# Antibody swaps against a Gemmiger DUF739 family protein

The target is a DUF739 family protein from Gemmiger: MKGSYRELHSAIIRAGFTCSNLASAIGISPQALSHKMNGYSLFTTKEIARIGKVLNIPKNDYYTIFIEPLT

The starting antibody Fv, numbered sequentially along each chain: VH: EVQLVESGPSLVKPSQTLSLTCSVTGDSVTSDAWNWIRKFPGNKLEFMGYILSGGYTYYKPSLKSRISITRDTSKNQYFLQLNSVTAEDTATYYCAREYYDDETGRWIIKYWGQGTSVTVSS VL: DIQMTQTTSSLSASLGDGITISCRASQDIGKFLNWYQQKPDGTVKLLIYYASRLQSGVPSRFSGSGSGTDYSLTISNLEQEDIATYFCQQGERNPTTFGGGTKLEIK

In silico complex, binder last:
């Protein structure tokens, strides 16, 4: 696992969120979100879907935001 | 089978708050996304907002100053409050359930309630 | 917001005919276009999602197509039960938006 989610962090900031309030919005702890963004655990499909909905991420950006960090 | 039923007053006076309830059976309001949508006279549909599984709400920007969507997980219900109504808020109000579709990767509004008609008039 | 335009507000057709209802988005919506049927009794059902995918339980005489900004719903072999108003909806950008609807009458 590459563990760098720079594009996700950028999307969070552009949407006016903090990591803490994004975690709350999708129903996980800030610590759980931090672990996933730092590569210590994986996002589930449901978590990715909720993040995309909350941040209004266009589907075309999903690969760059969520998949590229895994390659 | 998921069923959604809207309830609330059919007549509301201008400047008052419109309050509606969506009662859900067959699934939990803590899953997926739960929407309020209204249809104006003349058949125009307007998305109003949703509440997501973690309690996050999103509101259409033009309504944001007057709308609140909440839920009661113990009663399996979610609610719409629309403040300071005018005659322009006269519409049929629908609750609707939105699902994430794994195959397309898209959120799809799939199940709708029957709708409840609300008239705003003095 | 993304504007969704259905230029035809009503259609009349005969039983057994085929019809096509058009829907245009004000910008590219990446095929995230759904079609809904509202019967005269007020009941709303999803027909087509992701531009062309048929929802379970919907007759195969319904089909959808399109990409980019231009989409259509086709109903072949019209039946009496198809009397309804048909709406398109984009889900690509918040807030989701609907077309103005196309009312179908059978003569």
């Amino acid at each position: 696992m590459k563990g760098s989610y720079r594009e996700l962090h950028s999307a969070i900031i552009r949407a006016g969120f903090t990591c803490s309030n994004l975690a709350s919005a999708i129903g996980i702890s800030p610590q759980a979100l931090s672990h996933k963004m730092n590569g210590y655990s994986l996002f589930t499909t449901k978590e990715i879907a909720r993040i995309g909905k909350v941040l209004n991420i266009p589907k075309n950006d999903y690969y760059t935001i969520f998949i590229e960090p895994l390659t | 089978e998921v069923q959604l039923v809207e309830s609330g007053p059919s007549l509301v006076k201008p400047s008052q708050t419109l309050s509606l309830t969506c009662s859900v059976t067959g699934d939990s309001v803590t899953s997926d996304a739960w929407n309020w949508i209204r249809k104006f006279p003349g058949n125009k549909l307007e998305f109003m907002g949703y509440i997501l599984s973690g309690g996050y709400t999103y509101y259409k920007p033009s309504l944001k100053s007057r709308i609140s969507i909440t839920r009661d997980t113990s009663k399996n219900q979610y609610f719409l409050q629309l403040n300071s109504v005018t005659a322009e808020d006269t519409a049929t109000y629908y609750c609707a359930r939105e699902y994430y579709d794994d195959e397309t990767g898209r959120w799809i509004i799939k199940y709708w309630g029957q709708g409840t008609s609300v008239t705003v008039s003095s | 917001d993304i504007q969704m335009t259905q230029t035809t507000s009503s259609l009349s057709a005969s039983l057994g005919d085929g019809i096509t209802i058009s829907c245009r988005a004000s910008q590219d919506i990446g095929k995230f276009l759904n079609w809904y049927q509202q019967k005269p009794d007020g009941t709303v059902k999803l027909l087509i999602y992701y531009a062309s995918r048929l929802q379970s339980g919907v007759p195969s005489r319904f089909s959808g197509s399109g990409s980019g900004t231009d989409y259509s719903l086709t109903i072949s072999n019209l039946e009496q039960e198809d009397i309804a108003t048909y709406f398109c909806q984009q889900g690509e950008r918040n807030p989701t938006t609907f077309g103005g609807g196309t009312k179908l009458e059978i003569k």

Every structure and binding effect here is a computer prediction, not a measurement.

## 1. Heavy-chain G54S/R106V

What do a serine in CDR-H2 and a valine in CDR-H3 do?

The modelled interface improves, and this variant becomes the template. Where glycine only grazed the target, serine packs against target A25 and hydrogen-bonds to its backbone. Valine makes no stable contact, but it removes a positive charge beside target K59, which light-chain F32 and E92 now engage. The new bond, reduced repulsion or both may explain the gain.

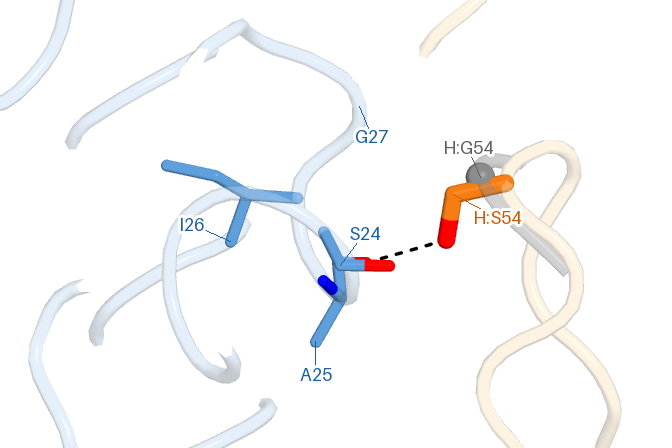
Heavy-chain G54S, with the old residue gray, the new one orange and target S24, A25, I26 and G27 blue. Only one of the repeated predictions is pictured each time, with dashes for its possible hydrogen bonds; the description keeps to bonds found in a majority of the models.

## 2. Heavy-chain A33L, light-chain N94Y

How do larger side chains fare in CDR-H1 and CDR-L3?

The calculation strongly disfavors them. In the template, the alanine brushes target K53, while the asparagine forms backbone-mediated hydrogen bonds with target K53 and N56. The variant cannot be placed reliably, so crowding is only a possible cause.

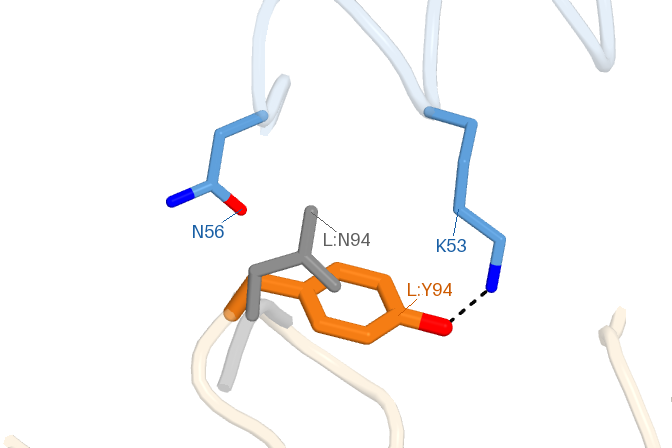
Light-chain N94Y with target K53 and N56.

## 3. Heavy-chain Y56T, light-chain R93Y

What if CDR-H2 gives up a tyrosine and CDR-L3 receives one?

This variant is far inferior by the score. The template's tyrosine rests on target F17, A25 and V54, and its arginine skims target N56 and P58. No dependable binding arrangement emerges, and neither swap can be singled out.

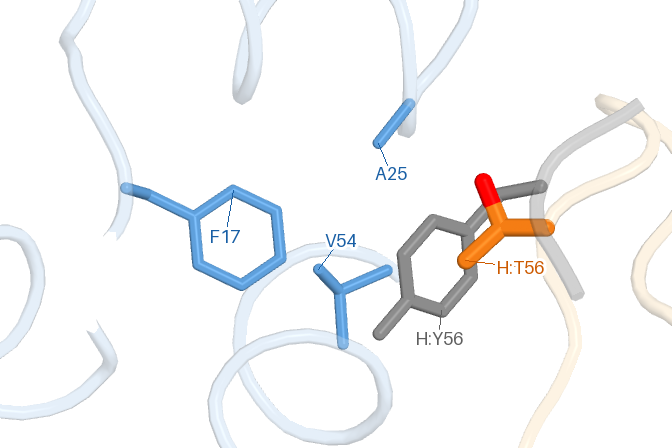
Heavy-chain Y56T with target F17, A25 and V54.

## 4. Heavy-chain D102E, light-chain R93L

What follows from a longer acid in CDR-H3 and a leucine in CDR-L3?

The pair is expected to help greatly and joins the template. Glutamate reaches target T45, whereas aspartate had no stable partner. Leucine settles against target N56 and P58, which arginine only skimmed, and light-chain N94 adds packing on that same asparagine. A compact hydrophobic side chain plausibly suits the proline ring, though the swaps share the credit.

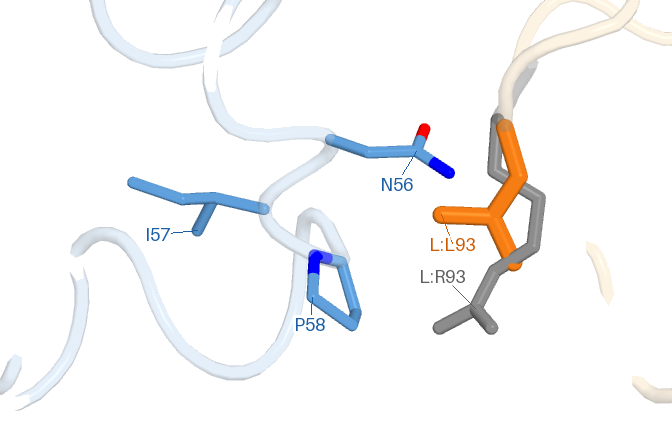
Light-chain R93L with target N56, I57 and P58.

## 5. Heavy-chain S54G, light-chain L93R

What happens when these positions return to their starting residues?

The modelled interface deteriorates sharply. The antibody shifts, losing the serine's hydrogen bond to target A25 and the leucine's packing on target N56 and P58. Light-chain E92 also lets go of target K59. At least one of the replaced residues appears to steady the complex.

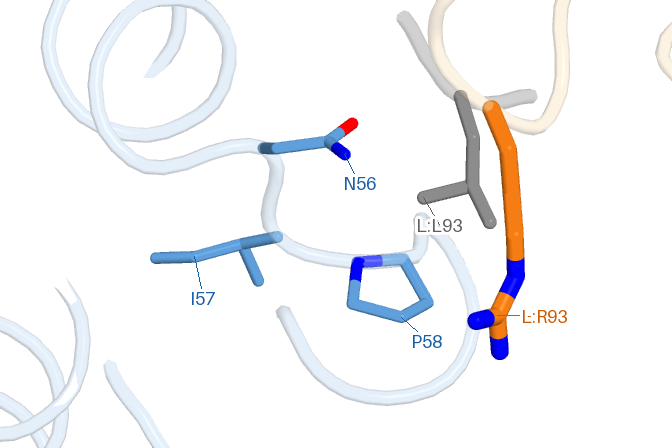
Light-chain L93R with target N56, I57 and P58.

## 6. Heavy-chain S53A, light-chain E92R

How does removing a CDR-H2 hydroxyl combine with reversing a CDR-L3 charge?

The combination is expected to hurt badly. Alanine, like serine, hardly meets target R50. Glutamate lay against target K59 and bonded to its backbone, whereas arginine rests on target P58. Losing that bond and putting positive charge near a lysine seems the likelier cause.

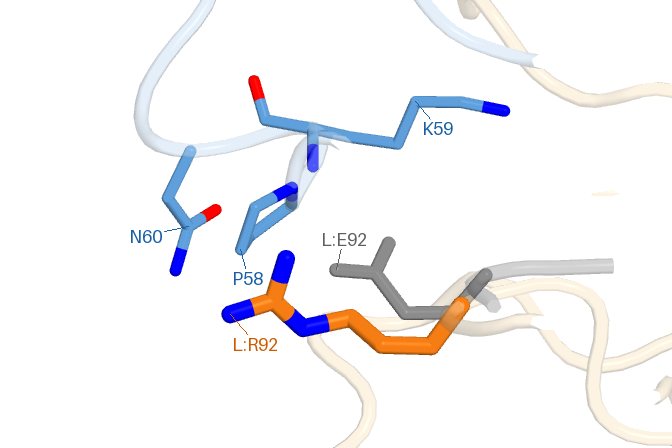
Light-chain E92R with target P58, K59 and N60.

## 7. Heavy-chain S53Y/Y56V

What if CDR-H2 carries a tyrosine at 53 instead of 56?

By the score, the result is much inferior. The new tyrosine packs and hydrogen-bonds with target R50, but valine keeps only target A25 from the old ring's patch. Light-chain L93 loses its packing on target N56, and light-chain N94 its bond to target K53. These losses may outweigh the new contacts.

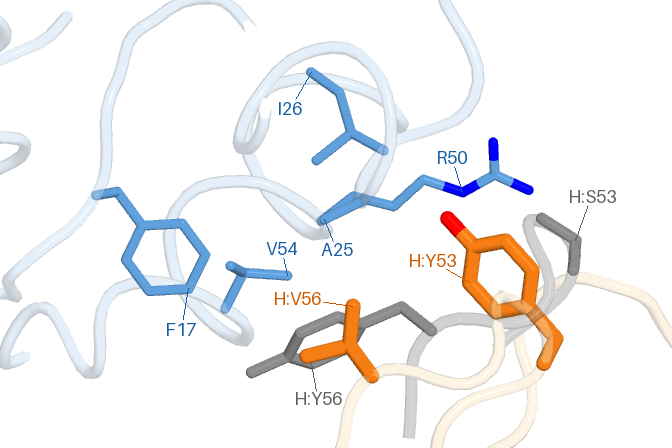
Heavy-chain S53Y/Y56V with target F17, A25, R50 and V54.

## 8. Light-chain E92Y/N94H

How does CDR-L3 respond to a pair of rings?

The calculation disfavors them. Histidine preserves the asparagine's contacts with target K53 and N56. Tyrosine trades the glutamate's hold on target K59 for packing on target P58 and a hydrogen bond to target N60, again suggesting that the lysine is the more valuable partner.

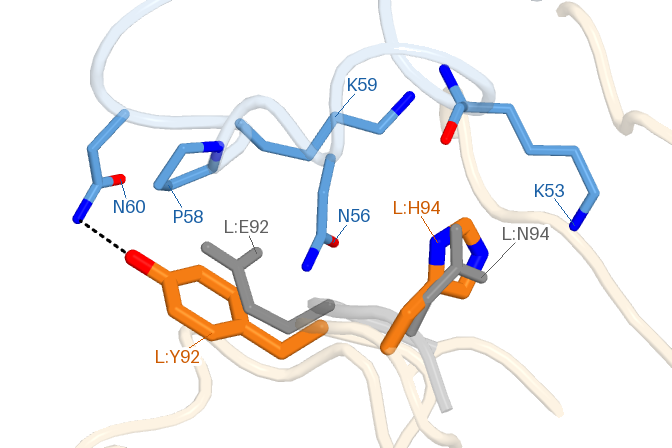
Light-chain E92Y/N94H with target K53, N56, P58, K59 and N60.

## 9. Heavy-chain E98H/Y100N

What do histidine and asparagine bring to CDR-H3?

They are expected to hurt severely. The swaps remove the glutamate that forms a salt bridge with target K53 and the ring that covers target A49. Either could be an anchor on this helix, but the variant's placement is too uncertain to tell.

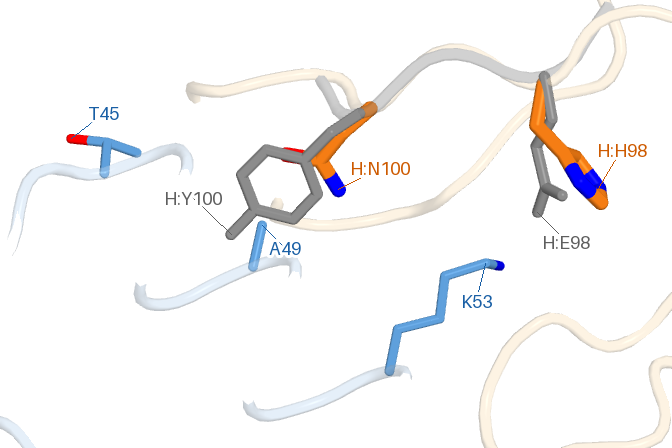
Heavy-chain E98H/Y100N, overlaid on the template's pose, with target T45, A49 and K53.

## 10. Heavy-chain S54M, light-chain L93N

What if a CDR-H2 site turns hydrophobic while a CDR-L3 site turns polar?

This variant is heavily disfavored by the calculation, and no trustworthy complex results. Methionine lacks a hydroxyl to offer the backbone of target A25, and asparagine is probably a poorer match than leucine for target P58.

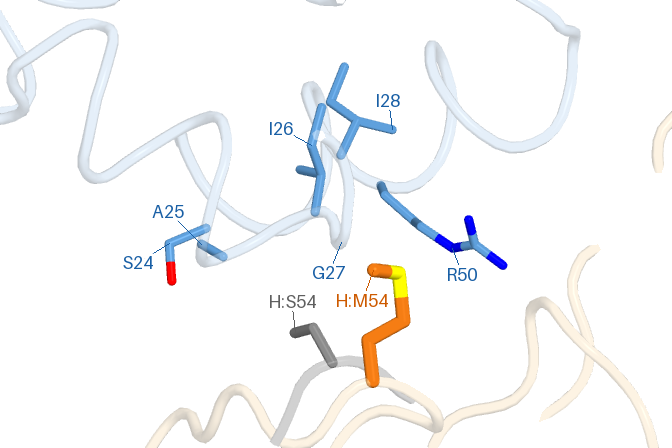
Heavy-chain S54M, overlaid on the template's pose, with target S24 through I28 and R50.

## 11. Heavy-chain D32K/Y50Q

How do a charge reversal in CDR-H1 and a glutamine in CDR-H2 fare?

The modelled interface deteriorates. Aspartate formed a salt bridge with target R50, while lysine finds no lasting partner. Glutamine only brushes target K53, where tyrosine packed, and light-chain N94 loses its bond to that residue's backbone. Both swaps may contribute.

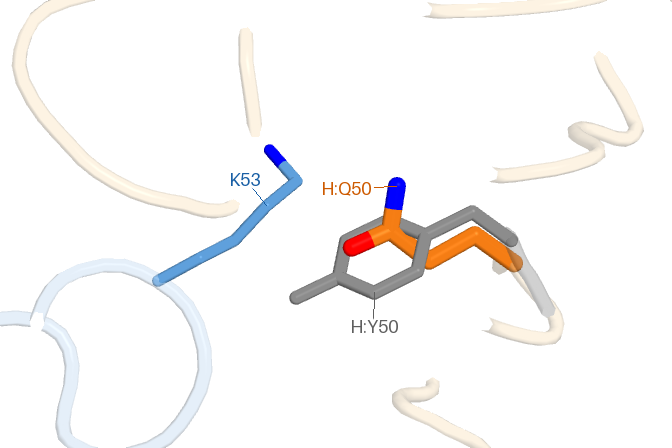
Heavy-chain Y50Q with target K53.

## 12. Heavy-chain S53F, light-chain F32D

What comes of adding a ring to CDR-H2 and exchanging one for an acid in CDR-L1?

The variant is superior by the score and becomes the template. Phenylalanine lies against target I26, G27 and R50, a surface that serine scarcely reached. Aspartate replaces simple packing on target K59 with a salt bridge. Fuller packing and matched charge are both plausible contributors.

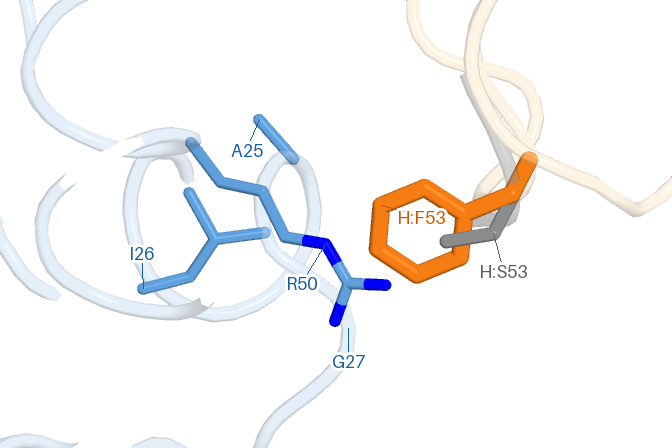
Heavy-chain S53F with target A25, I26, G27 and R50.

## 13. Heavy-chain V106S, light-chain G91S

What does a serine in each CDR3 loop do?

The calculation has no real preference, so the template stays. Both old residues lightly touched target K59. Heavy-chain S106 now hydrogen-bonds to it, as does the backbone of heavy-chain G105, while light-chain S91 has no stable contact. Exposed hydrogen bonds may gain little because they replace bonds to water.

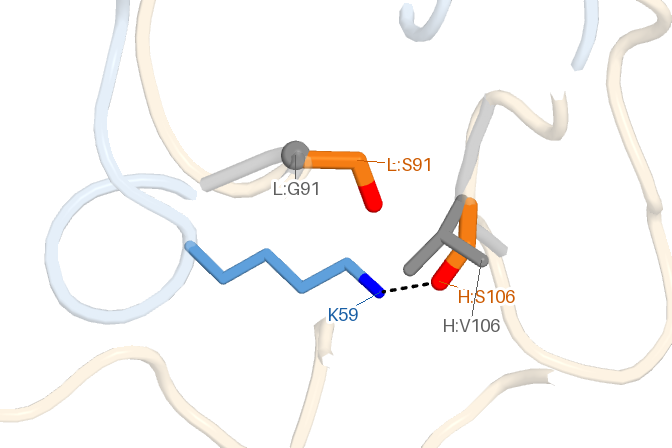
Heavy-chain V106S and light-chain G91S with target K59.

## 14. Heavy-chain F53H/Y56A

How does CDR-H2 fare with one ring made polar and another removed?

It is about level by the score, and the template is kept. Histidine still packs on target I26 and R50 and adds hydrogen bonds to both. Alanine retains target A25 but leaves target F17 and V54, while heavy-chain D32 gains a salt bridge with target K46. The polar gains may offset the lost packing, or the tyrosine ring may matter little.

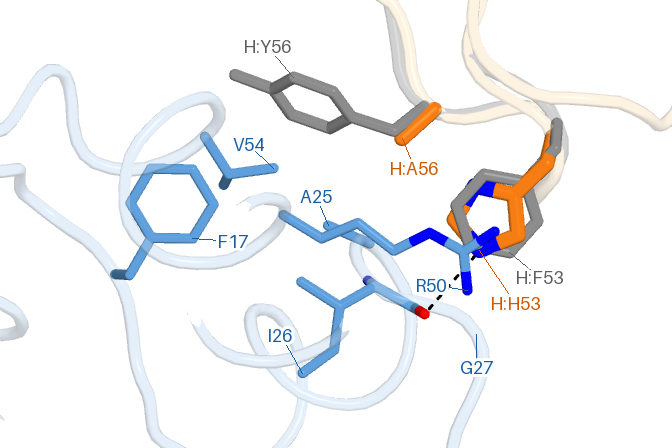
Heavy-chain F53H/Y56A with target F17, A25, I26, R50 and V54.

## 15. Heavy-chain Y50Q, light-chain G91T

What if the CDR-H2 glutamine comes with a threonine in CDR-L3?

The pair is expected to hurt. Threonine gives up only a faint contact with target K59. Glutamine again fails to pack on target K53, light-chain N94 again loses its bond there, and heavy-chain W107 loses its bond to target A49. The repetition suggests that the tyrosine supports neighboring contacts.

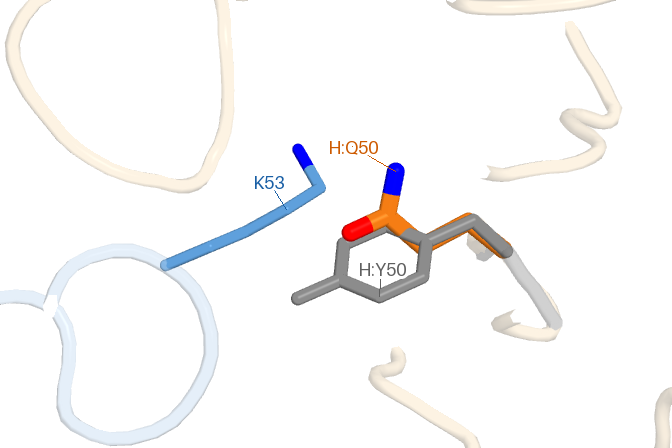
Heavy-chain Y50Q beside target K53.

## 16. Heavy-chain L52K/W107F

What follows from a lysine in CDR-H2 and a smaller ring in CDR-H3?

The modelled interface holds roughly steady, and neither swap is adopted. Lysine only grazes target K53, where leucine packed. Phenylalanine keeps the tryptophan's packing on target A49, R50 and K53 without its backbone hydrogen bond. New contacts from heavy-chain Y100 to target T45 and K46 may compensate.

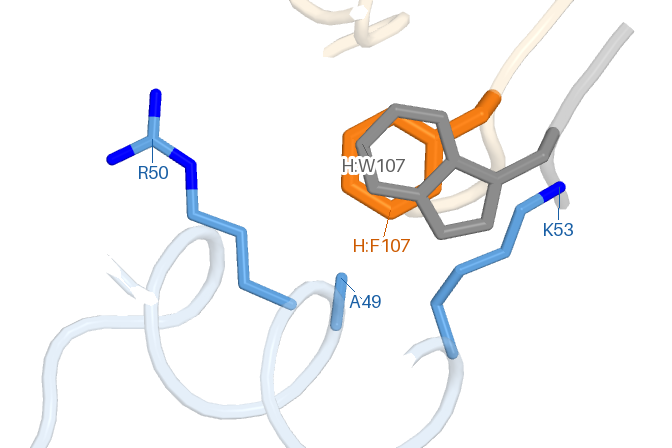
Heavy-chain W107F with target A49, R50 and K53.

## 17. Heavy-chain Y50A/Y56P

What happens when alanine and proline replace tyrosines in CDR-H2?

The result is inferior by the score. Alanine loses target K53, and proline keeps target A25 but not F17 or V54. Heavy-chain S54 moves its hydrogen bond from target A25 to G27. The loss at position 50 fits earlier variants, though proline may also reshape the loop.

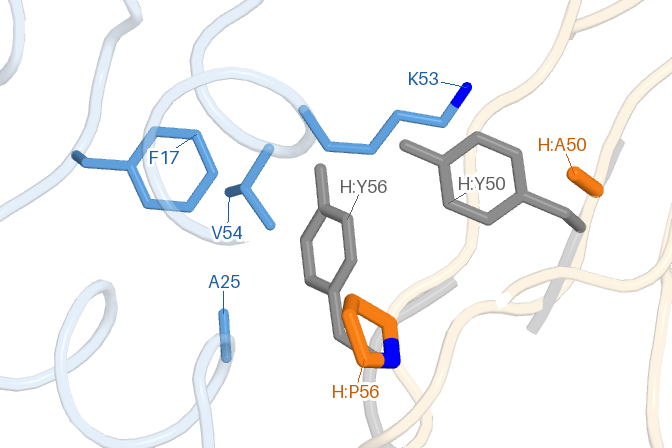
Heavy-chain Y50A/Y56P with target F17, A25, K53 and V54.

## What this target wants

Variant 12 is the best overall, far superior to the start by the score, with a confidently predicted interface. It carries heavy-chain S53F/G54S/D102E/R106V and light-chain F32D/R93L.

Its sequence: VH: EVQLVESGPSLVKPSQTLSLTCSVTGDSVTSDAWNWIRKFPGNKLEFMGYILFSGYTYYKPSLKSRISITRDTSKNQYFLQLNSVTAEDTATYYCAREYYDEETGVWIIKYWGQGTSVTVSS VL: DIQMTQTTSSLSASLGDGITISCRASQDIGKDLNWYQQKPDGTVKLLIYYASRLQSGVPSRFSGSGSGTDYSLTISNLEQEDIATYFCQQGELNPTTFGGGTKLEIK

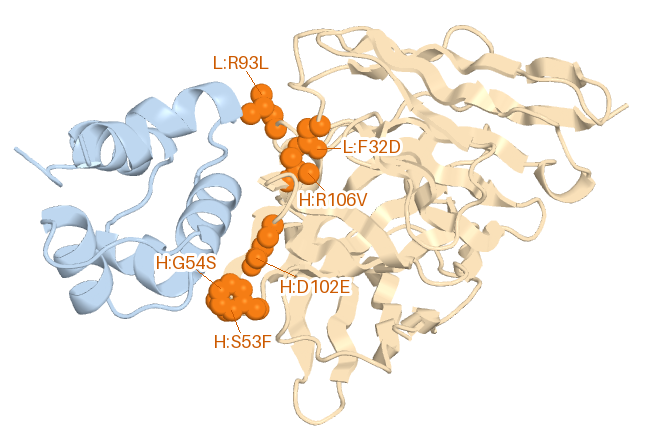
The final complex, with the target pale blue, the antibody pale orange and side chains changed from the start as orange spheres.

Because swaps came in pairs, preferences at single positions are inferences. The predictions favor acids facing the target's lysines: heavy-chain E98 at target K53, and light-chain D32 and E92 at target K59, with an uncharged residue at heavy-chain 106. They favor aromatic rings at heavy-chain 50, 53, 100 and 107 along the helix bearing target A49, R50 and K53. They also favor a small hydrogen-bond donor at heavy-chain 54, leucine at light-chain 93 against target P58, and a polar residue at light-chain 94 that can bond to the target's backbone.

Heavy-chain 52 and 56 show some latitude, although only one of the pairs that replaced Y56 was tolerated. The predictions argue against positive charge at light-chain 92 or 93 or heavy-chain 32, against methionine at heavy-chain 54 or tyrosine at light-chain 92 through 94, and against giving up the ring of heavy-chain Y50.